Student: The target is holo-[acyl-carrier-protein] synthase from Clostridium acetobutylicum: MIKGVGVDIIEINRVKNAIDRNYKFIEKLFSRREIAYIKAEKTKAQYIAGRFSAKEAVSKALGTGFRGFSFKNIEIHKDDLGKPIVVLNGGARAIAEGYGKYQVQLSISHDREKAIAYAVLEVF

The starting design is a 91-residue minibinder: SEEKLFELREKASNALDDLIEDFAEKYAEDNEEELFELDNLFLYLAAVEPEKVEDLYKKIMKIIKKFPGLDKKKVKKFEKDFKAFKKEYLK

Here is the predicted structure of the unmutated complex.
């Protein structure tokens, strides 16, 4: 059953400006495990904007937004095919587990100016 | 100009981060949720749309005002730098 959906869109240039001027943006946005993906990315601002919007979309799909947990608690990983995989920790995981057995589906897209993410929370 | 707005947003962001560090040193152990909120609001400052700027400021200050032990100079600097950013952004 679909329990929630979330969508978010962001201007890539705003993310680029943030990371160029203050490395604390990356540090507050990403877990240590996620940092490895960033180091491997060729188009860093576009990648980070996609992840920012993805975490927002997931938080909306949880039904809470970012209440009582940080952006780091929503980790975005990749499977063998490069598909984004959502891993929830801390307060974010607690909310999702409160609904029961769950799965979060995620899609991220972008053009030259904007990144968009769409998340679906499924509960079984 | 975009360059001036970029510099003012950077100043406001840096002032907020300095204040968050002060909060973390003094209050984080017993106020972990407030630290999460301040960090999230810092991230939002980087991407805030013009129509949300005042709401963002109010959310930050609502938290800050609950903690009078914060460095008063850092609070004043954030208020000043954010006000300058807001004024330029809403031109």
């Amino acid at each position: 059953m679909i329990k929630g959906v979330g969508v978010d869109i962001i201007e890539i240039n705003r993310v680029k400006n943030a990371i160029d001027r203050n490395y604390k943006f990356i540090e507050k946005l990403f877990s240590r495990r996620e940092i490895a993906y960033i180091k491997a990315e060729k188009t860093k601002a576009q990648y980070i904007a996609g992840r920012f919007s993805a975490k927002e979309a997931v938080s909306k799909a949880l039904g809470t937004g970012f209440r009582g947990f940080s952006f780091k608690n929503i980790e975005i990983h990749k499977d063998d095919l490069g598909k984004p995989i959502v891993v929830l920790n801390g307060g974010a995981r607690a909310i999702a587990e409160g609904y029961g057995k769950y799965q979060v589906q995620l899609s991220i897209s972008h053009d030259r100016e904007k990144a968009i993410a769409y998340a679906v929370l499924e509960v079984f | 100009s975009e360059e001036k707005l970029f510099e003012l947003r950077e100043k406001a962001s840096n002032a907020l981060d300095d204040l968050i560090e002060d909060f973390a040193e003094k209050y984080a152990e017993d106020n972990e949720e407030e630290l999460f909120e301040l960090d999230n609001l810092f991230l939002y400052l980087a991407a805030v749309e013009p129509e949300k700027v005042e709401d963002l400021y109010k959310k930050i200050m609502k938290i800050i005002k609950k903690f009078p032990g914060l460095d008063k100079k850092k609070v004043k600097k954030f208020e000043k730098d954010f006000k300058a950013f807001k004024k330029e952004y809403l031109k």

Where do they meet?

Tutor: The binder's second helix lies across a hydrophobic patch formed by the target's Phe25, Leu29 and Phe71, and alongside the target loop from Phe66 to Ser70. Its first helix faces the target's positively charged Arg21, Lys24 and Lys28. All structures and outcomes here come from computation rather than experiment.

Student: Call the best design at any point the parent sequence. Does the swap F42N bind the target more tightly than the parent sequence?

Tutor: No, predicted binding is far weaker. The binder's Phe42, in the second helix, rests against the target's Lys24, Phe25 and Lys28. With asparagine, no reliable binding arrangement emerges. A small polar amide probably cannot replace a ring that covers both an aromatic neighbor and the lysines' hydrocarbon stems.

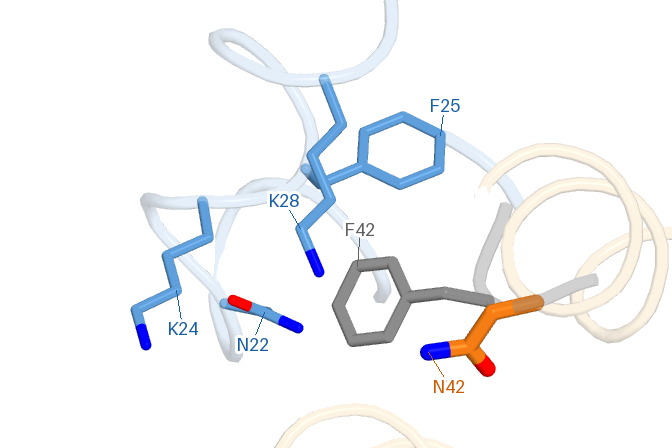
F42N, with the old side chain in gray, the new one in orange, and target residues Asn22, Lys24, Phe25 and Lys28 in blue. Here and below, any dashes link polar atoms that lie close in one sampled model; the text follows the consensus of the predictions, so the two can differ.

Student: Does Y44F outperform the parent sequence at binding?

Tutor: No, it is predicted to underperform badly. Tyr44, on the binder's second helix, hydrogen-bonds to the target's Glu56 and leans on its Phe71. Phenylalanine lacks only the hydroxyl, yet keeps no lasting contact, which suggests that the hydrogen bond holds the ring in place.

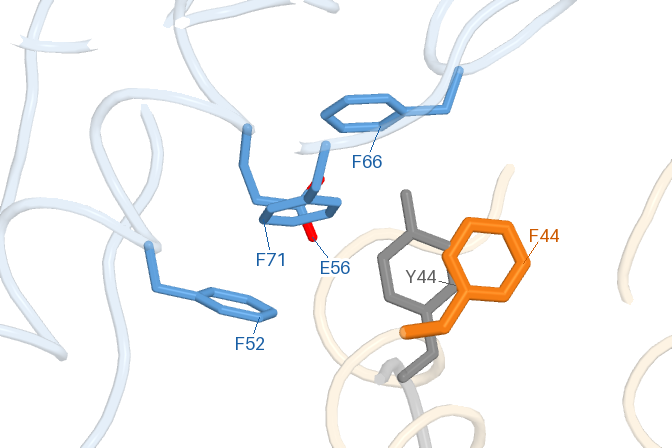
Y44F beside target residues Phe52, Glu56, Phe66 and Phe71.

Student: Quick check on E37D: gain, loss, or wash?

Tutor: A predicted gain. The binder's Glu37, also in the second helix, has no stable partner, whereas aspartate hydrogen-bonds to the backbone of the target's Gly68. Binder residues Phe36 and Asn40 also gain contacts with that loop. The charge is unchanged, so the shorter reach seems to matter. E37D joins the parent sequence.

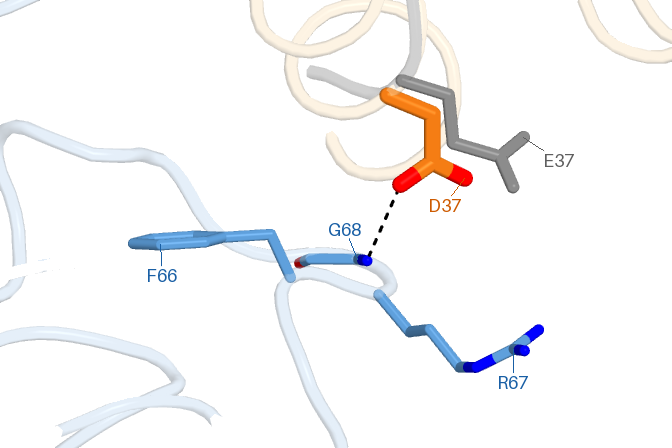
E37D beside target residues Phe66, Arg67 and Gly68.

Student: Does D17Q bind more tightly than this new parent sequence?

Tutor: No, modelled binding is much weaker. Asp17, on the binder's first helix, forms salt bridges with the target's Lys24 and Lys28. Neutral glutamine cannot form these, which may explain why the binder finds no convincing placement in this background.

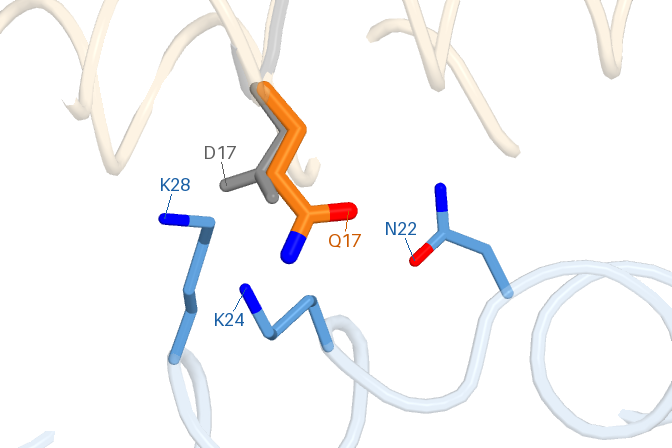
D17Q laid onto the earlier design's pose, near target residues Asn22, Lys24 and Lys28.

Student: Do Y44S, A46W and E49S together outperform the parent sequence?

Tutor: No, they are predicted to underperform. The binder's Ser44 only grazes the target's Glu56, and Ser49, in a binder loop, gives up a salt bridge to the target's Arg14. Tryptophan at 46 keeps alanine's contact with the target's Phe25 and reaches its Asn17 and Ala18. The added packing may partly offset the lost polar bonds, but the trial cannot separate these effects.

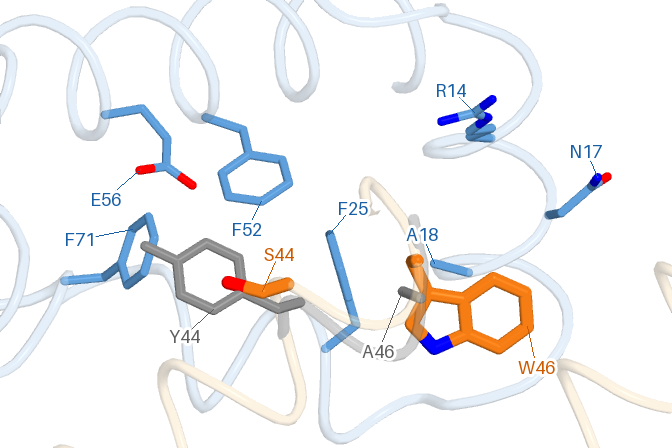
A46W and Y44S among target residues Asn17, Ala18, Phe25, Glu56 and Phe71.

Student: E33D, F36Y and N40Q together: gain, loss, or wash?

Tutor: A large predicted loss. All three original side chains line the target's loop, with the binder's Asn40 hydrogen-bonding to the backbone of the target's Phe69. The variant has no dependable pose. Each swap is chemically mild, but a fit against backbone may demand exact lengths. No one swap can be blamed.

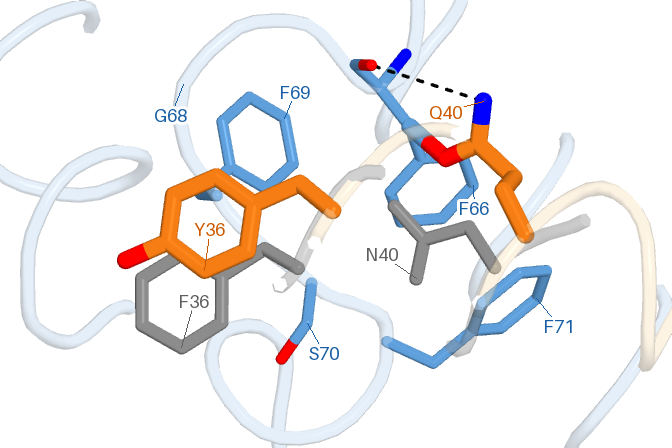
N40Q and F36Y with target residues Phe66, Gly68, Phe69, Ser70 and Phe71.

Student: Does E21M bind more tightly than the parent sequence?

Tutor: No, predicted binding is essentially unchanged. Glu21, on the binder's first helix, forms a salt bridge with the target's Lys24, which methionine only brushes. A new bridge between the binder's Glu3 and the target's Arg21 may compensate. The swap is not kept.

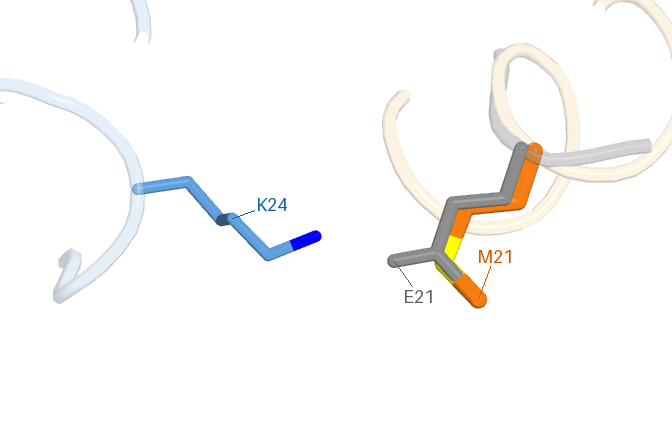
E21M beside target residue Lys24.

Student: Does V48A outperform the parent sequence?

Tutor: Yes, it is predicted to outperform. Val48, in the loop after the binder's second helix, hardly meets the target's Arg14, while alanine hydrogen-bonds to it through the backbone. The binder's Phe42 and Ala47 also gain contact with the target's Phe25. Less bulk perhaps lets this end settle closer. V48A is carried forward with E37D.

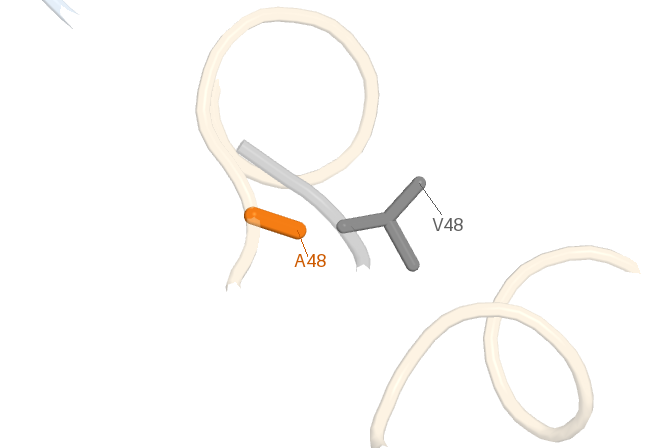
V48A, with no target residue close enough to be drawn.

Student: What about N14S, I20Y and F42D: gain, loss, or wash?

Tutor: A heavy loss in the prediction. Binder positions 14 and 20, in the first helix, go from marginal contacts to nothing steady. Aspartate at 42 forms a salt bridge with the target's Lys28 but gives up the ring's packing on the target's Asn22, Phe25 and Lys28. That echoes F42N, although the other swaps may contribute.

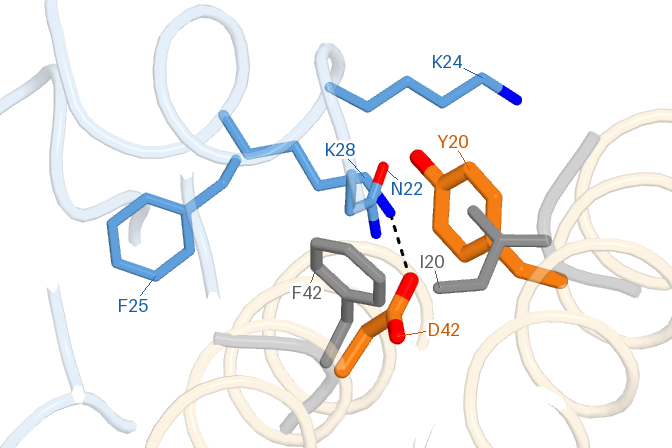
F42D and I20Y near target residues Asn22, Lys24, Phe25 and Lys28.

Student: Does a variant with N40L, L43A and P50F bind more tightly?

Tutor: No, computed binding is far weaker. The binder's Asn40 hydrogen-bonds to the target backbone at Phe69 and Phe71, and its Leu43 nestles among the target's Phe25, Lys28, Leu29, Phe52 and Phe71. Pro50, in the binder's third helix, just skims the target's Arg14. The variant cannot be placed reliably, plausibly because leucine lacks the amide and alanine leaves the hydrophobic patch underfilled.

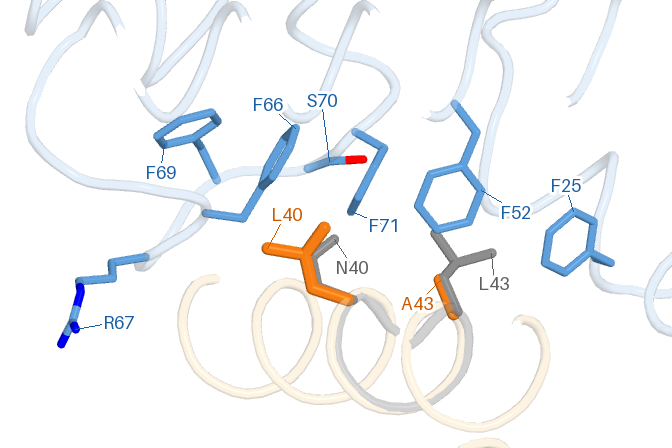
L43A and N40L laid onto the earlier design's pose, near target residues Phe25, Phe52, Phe66, Phe69 and Phe71.

Student: Does Y44R outperform the parent sequence?

Tutor: No, it is predicted to fall far short. Arginine could in principle pair with the target's Glu56, but no trustworthy pose appears. Tyrosine offers both a hydrogen bond to that glutamate and a ring against the target's Phe71, and the site seems to want both.

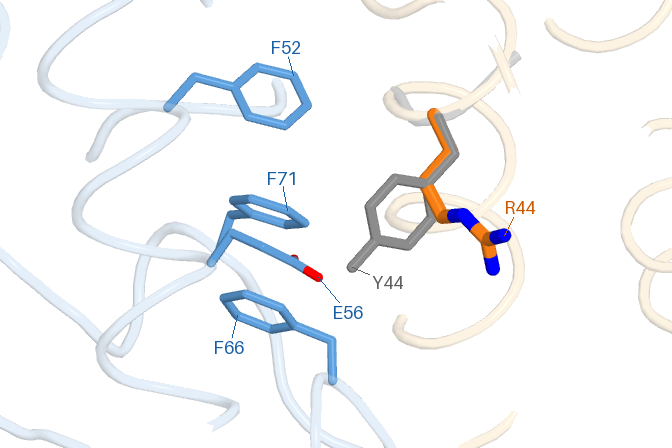
Y44R laid onto the earlier design's pose, near target residues Phe52, Glu56, Phe66 and Phe71.

Student: Quick check on F36N: gain, loss, or wash?

Tutor: A predicted wash. The binder's Phe36 lies along the target's Gly68, Phe69 and Ser70. Asparagine keeps those contacts and adds a hydrogen bond to that glycine's backbone, so a ring appears unnecessary here. The parent sequence stays as it is.

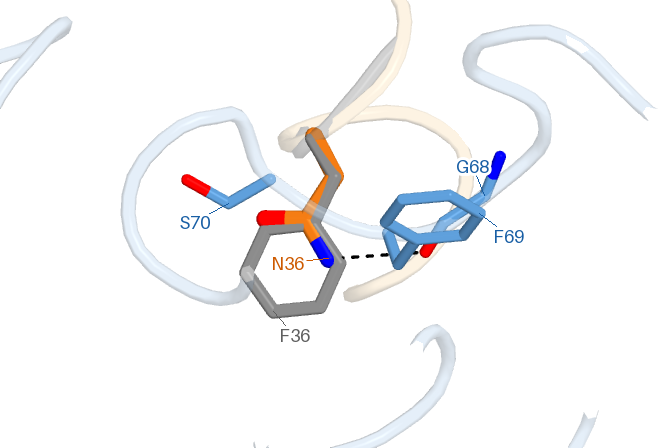
F36N beside target residues Gly68, Phe69 and Ser70.

Student: Do E10V, E21Q and L43W give tighter binding?

Tutor: No, binding is expected to be much weaker. The binder's Glu10 and Glu21 form salt bridges with the target's Arg21 and Lys24 respectively, and both lose their charge. Tryptophan may also be too large for the hollow that leucine fills. With no credible pose for the variant, the cause remains uncertain.

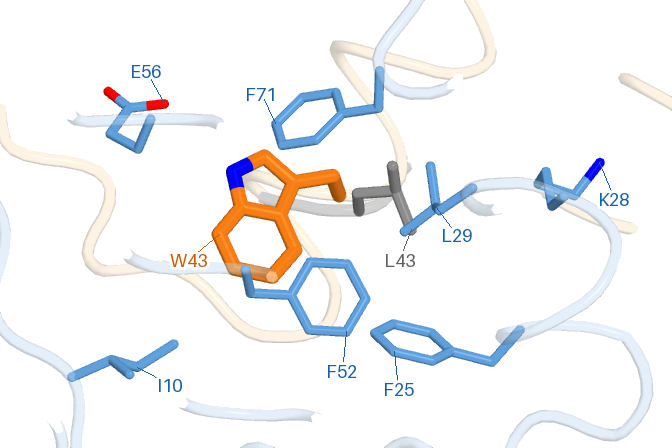
L43W among target residues Phe25, Lys28, Leu29, Phe52 and Phe71.

Student: Does the combination of D17Q, F36D and A47V outperform the parent sequence?

Tutor: Yes, it outperforms in the prediction, and all three swaps are kept. Valine at 47, ending the binder's second helix, retains alanine's contacts with the target's Phe25 and Phe52 and adds its Ile10 and Arg14, plausibly filling spare room. Aspartate at 36 still lies against the target's Phe69 and Ser70. Glutamine at 17 rests on the target's Lys24 and hydrogen-bonds to its Lys28, replacing the salt bridges. The binder's Ser13 and Tyr89 gain hydrogen bonds to the target's Asn22 and Arg14 respectively.

Student: How does that square with the trial of D17Q alone?

Tutor: Its effect apparently depends on the surrounding sequence, which now includes V48A and two companion swaps. Glutamine may be merely tolerated here, and none of the three can be credited separately.

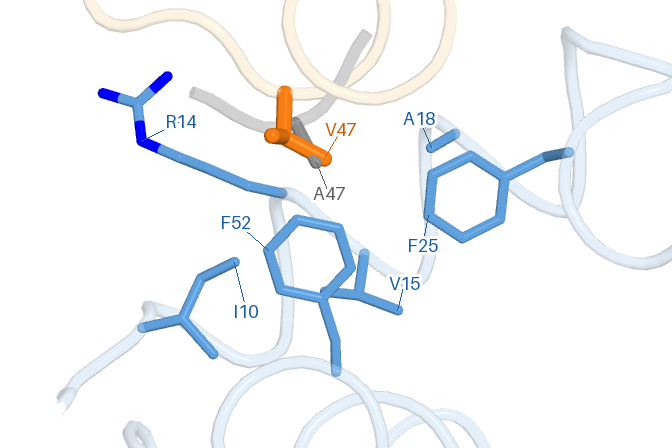
A47V among target residues Ile10, Arg14, Phe25 and Phe52.

Student: E33A: gain, loss, or wash?

Tutor: A wash, as modelled. Glutamate and alanine at this second-helix position both touch the target's Gly68, so the carboxylate seems to add little. The swap is not adopted.

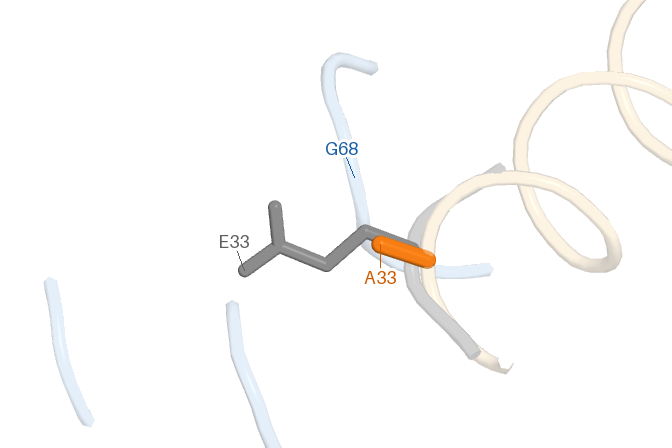
E33A beside target residue Gly68.

Student: Does a variant with D36F, F42H and Y44R bind more tightly than the parent sequence?

Tutor: No, predicted binding is far weaker. Phenylalanine at 36 regains contact with the target's Gly68, but histidine at 42 trades broad packing for a hydrogen bond to the target's Lys28. Arginine at 44 forms a salt bridge with the target's Glu56 while leaving its Phe52 and Phe71. Hydrogen bonds to the target's Arg14 also disappear. New polar bonds seem a poor exchange for that packing, though the effects are entangled.

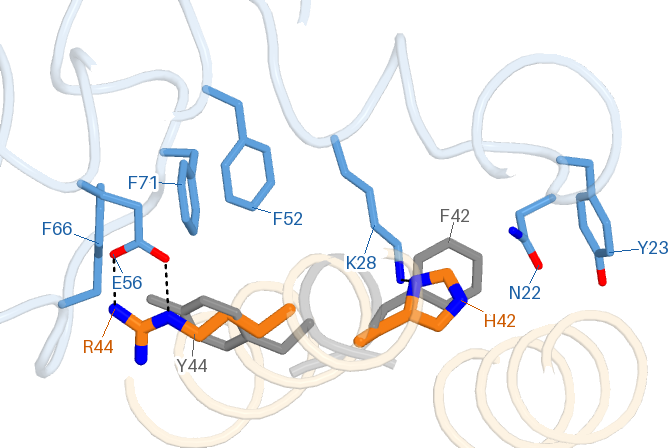
Y44R and F42H near target residues Asn22, Lys28, Phe52, Glu56, Phe66 and Phe71.

Student: Does F6A outperform the parent sequence?

Tutor: No, they are predicted to perform alike. Phe6, early in the binder's first helix, touches the target's Asn17, while alanine touches its Arg21 instead. The ring looks dispensable, but the parent sequence retains it.

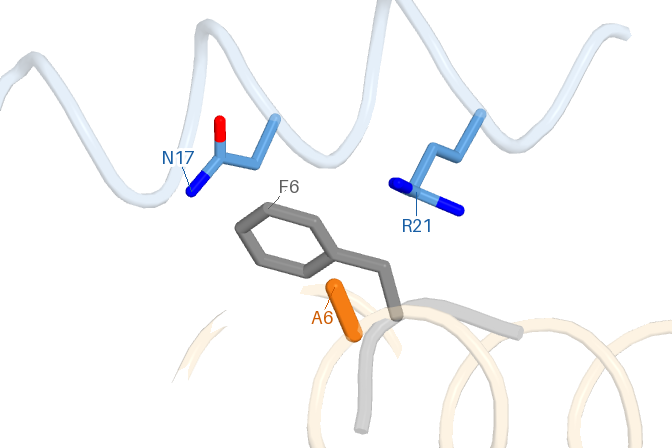
F6A near target residues Asn17 and Arg21.

Student: And E49R: gain, loss, or wash?

Tutor: A computed wash, so it is not kept. The binder's Glu49 lies against the target's Arg14. Arginine keeps that contact and forms a salt bridge with the target's Glu11, but also puts two positive charges side by side. Attraction and repulsion may cancel.

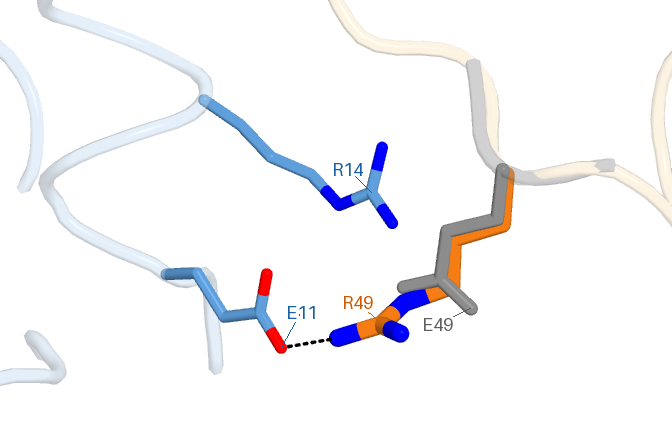
E49R near target residues Glu11 and Arg14.

Student: Which design is best overall?

Tutor: The one carrying D17Q, F36D, E37D, A47V and V48A. It is predicted to bind far better than the starting design, with a confidently modelled interface. Its sequence is: SEEKLFELREKASNALQDLIEDFAEKYAEDNEEELDDLDNLFLYLAVAEPEKVEDLYKKIMKIIKKFPGLDKKKVKKFEKDFKAFKKEYLK

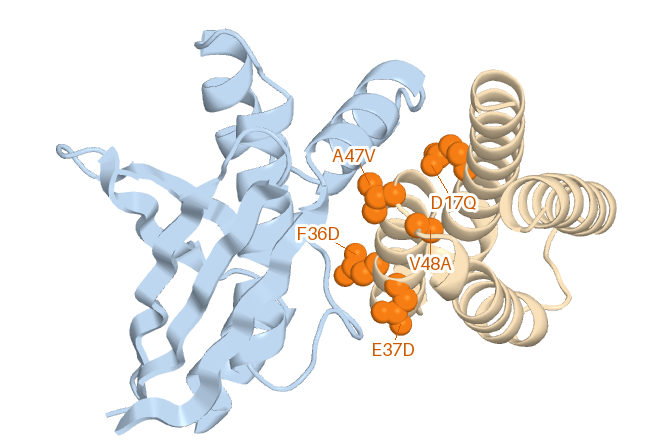
The whole final complex, with the target in pale blue, the binder in pale orange, and side chains that differ from the start as orange spheres.

Student: So what does this target want from a binder?

Tutor: The predictions favor an interface carried by the binder's second helix: a phenylalanine ring at 42 against the target's lysines, leucine at 43 in the hydrophobic patch, and tyrosine at 44 to combine packing with a hydrogen bond to the target's Glu56. They favor short polar side chains, the binder's Asp37 and probably Asn40, for gripping the target loop's backbone. Near the target's Arg14, they favor a small alanine at 48 and accommodate valine at 47. The evidence for positions 40, 43 and 47 comes only from combined swaps.

Binder positions 6, 21, 33, 36 and 49 look more forgiving, while position 17 suits a polar partner for the target's lysines and can lose its charge only in some backgrounds. The predictions argue against trading the central rings for polar or charged side chains, even to gain a salt bridge, and against removing the tyrosine hydroxyl at 44.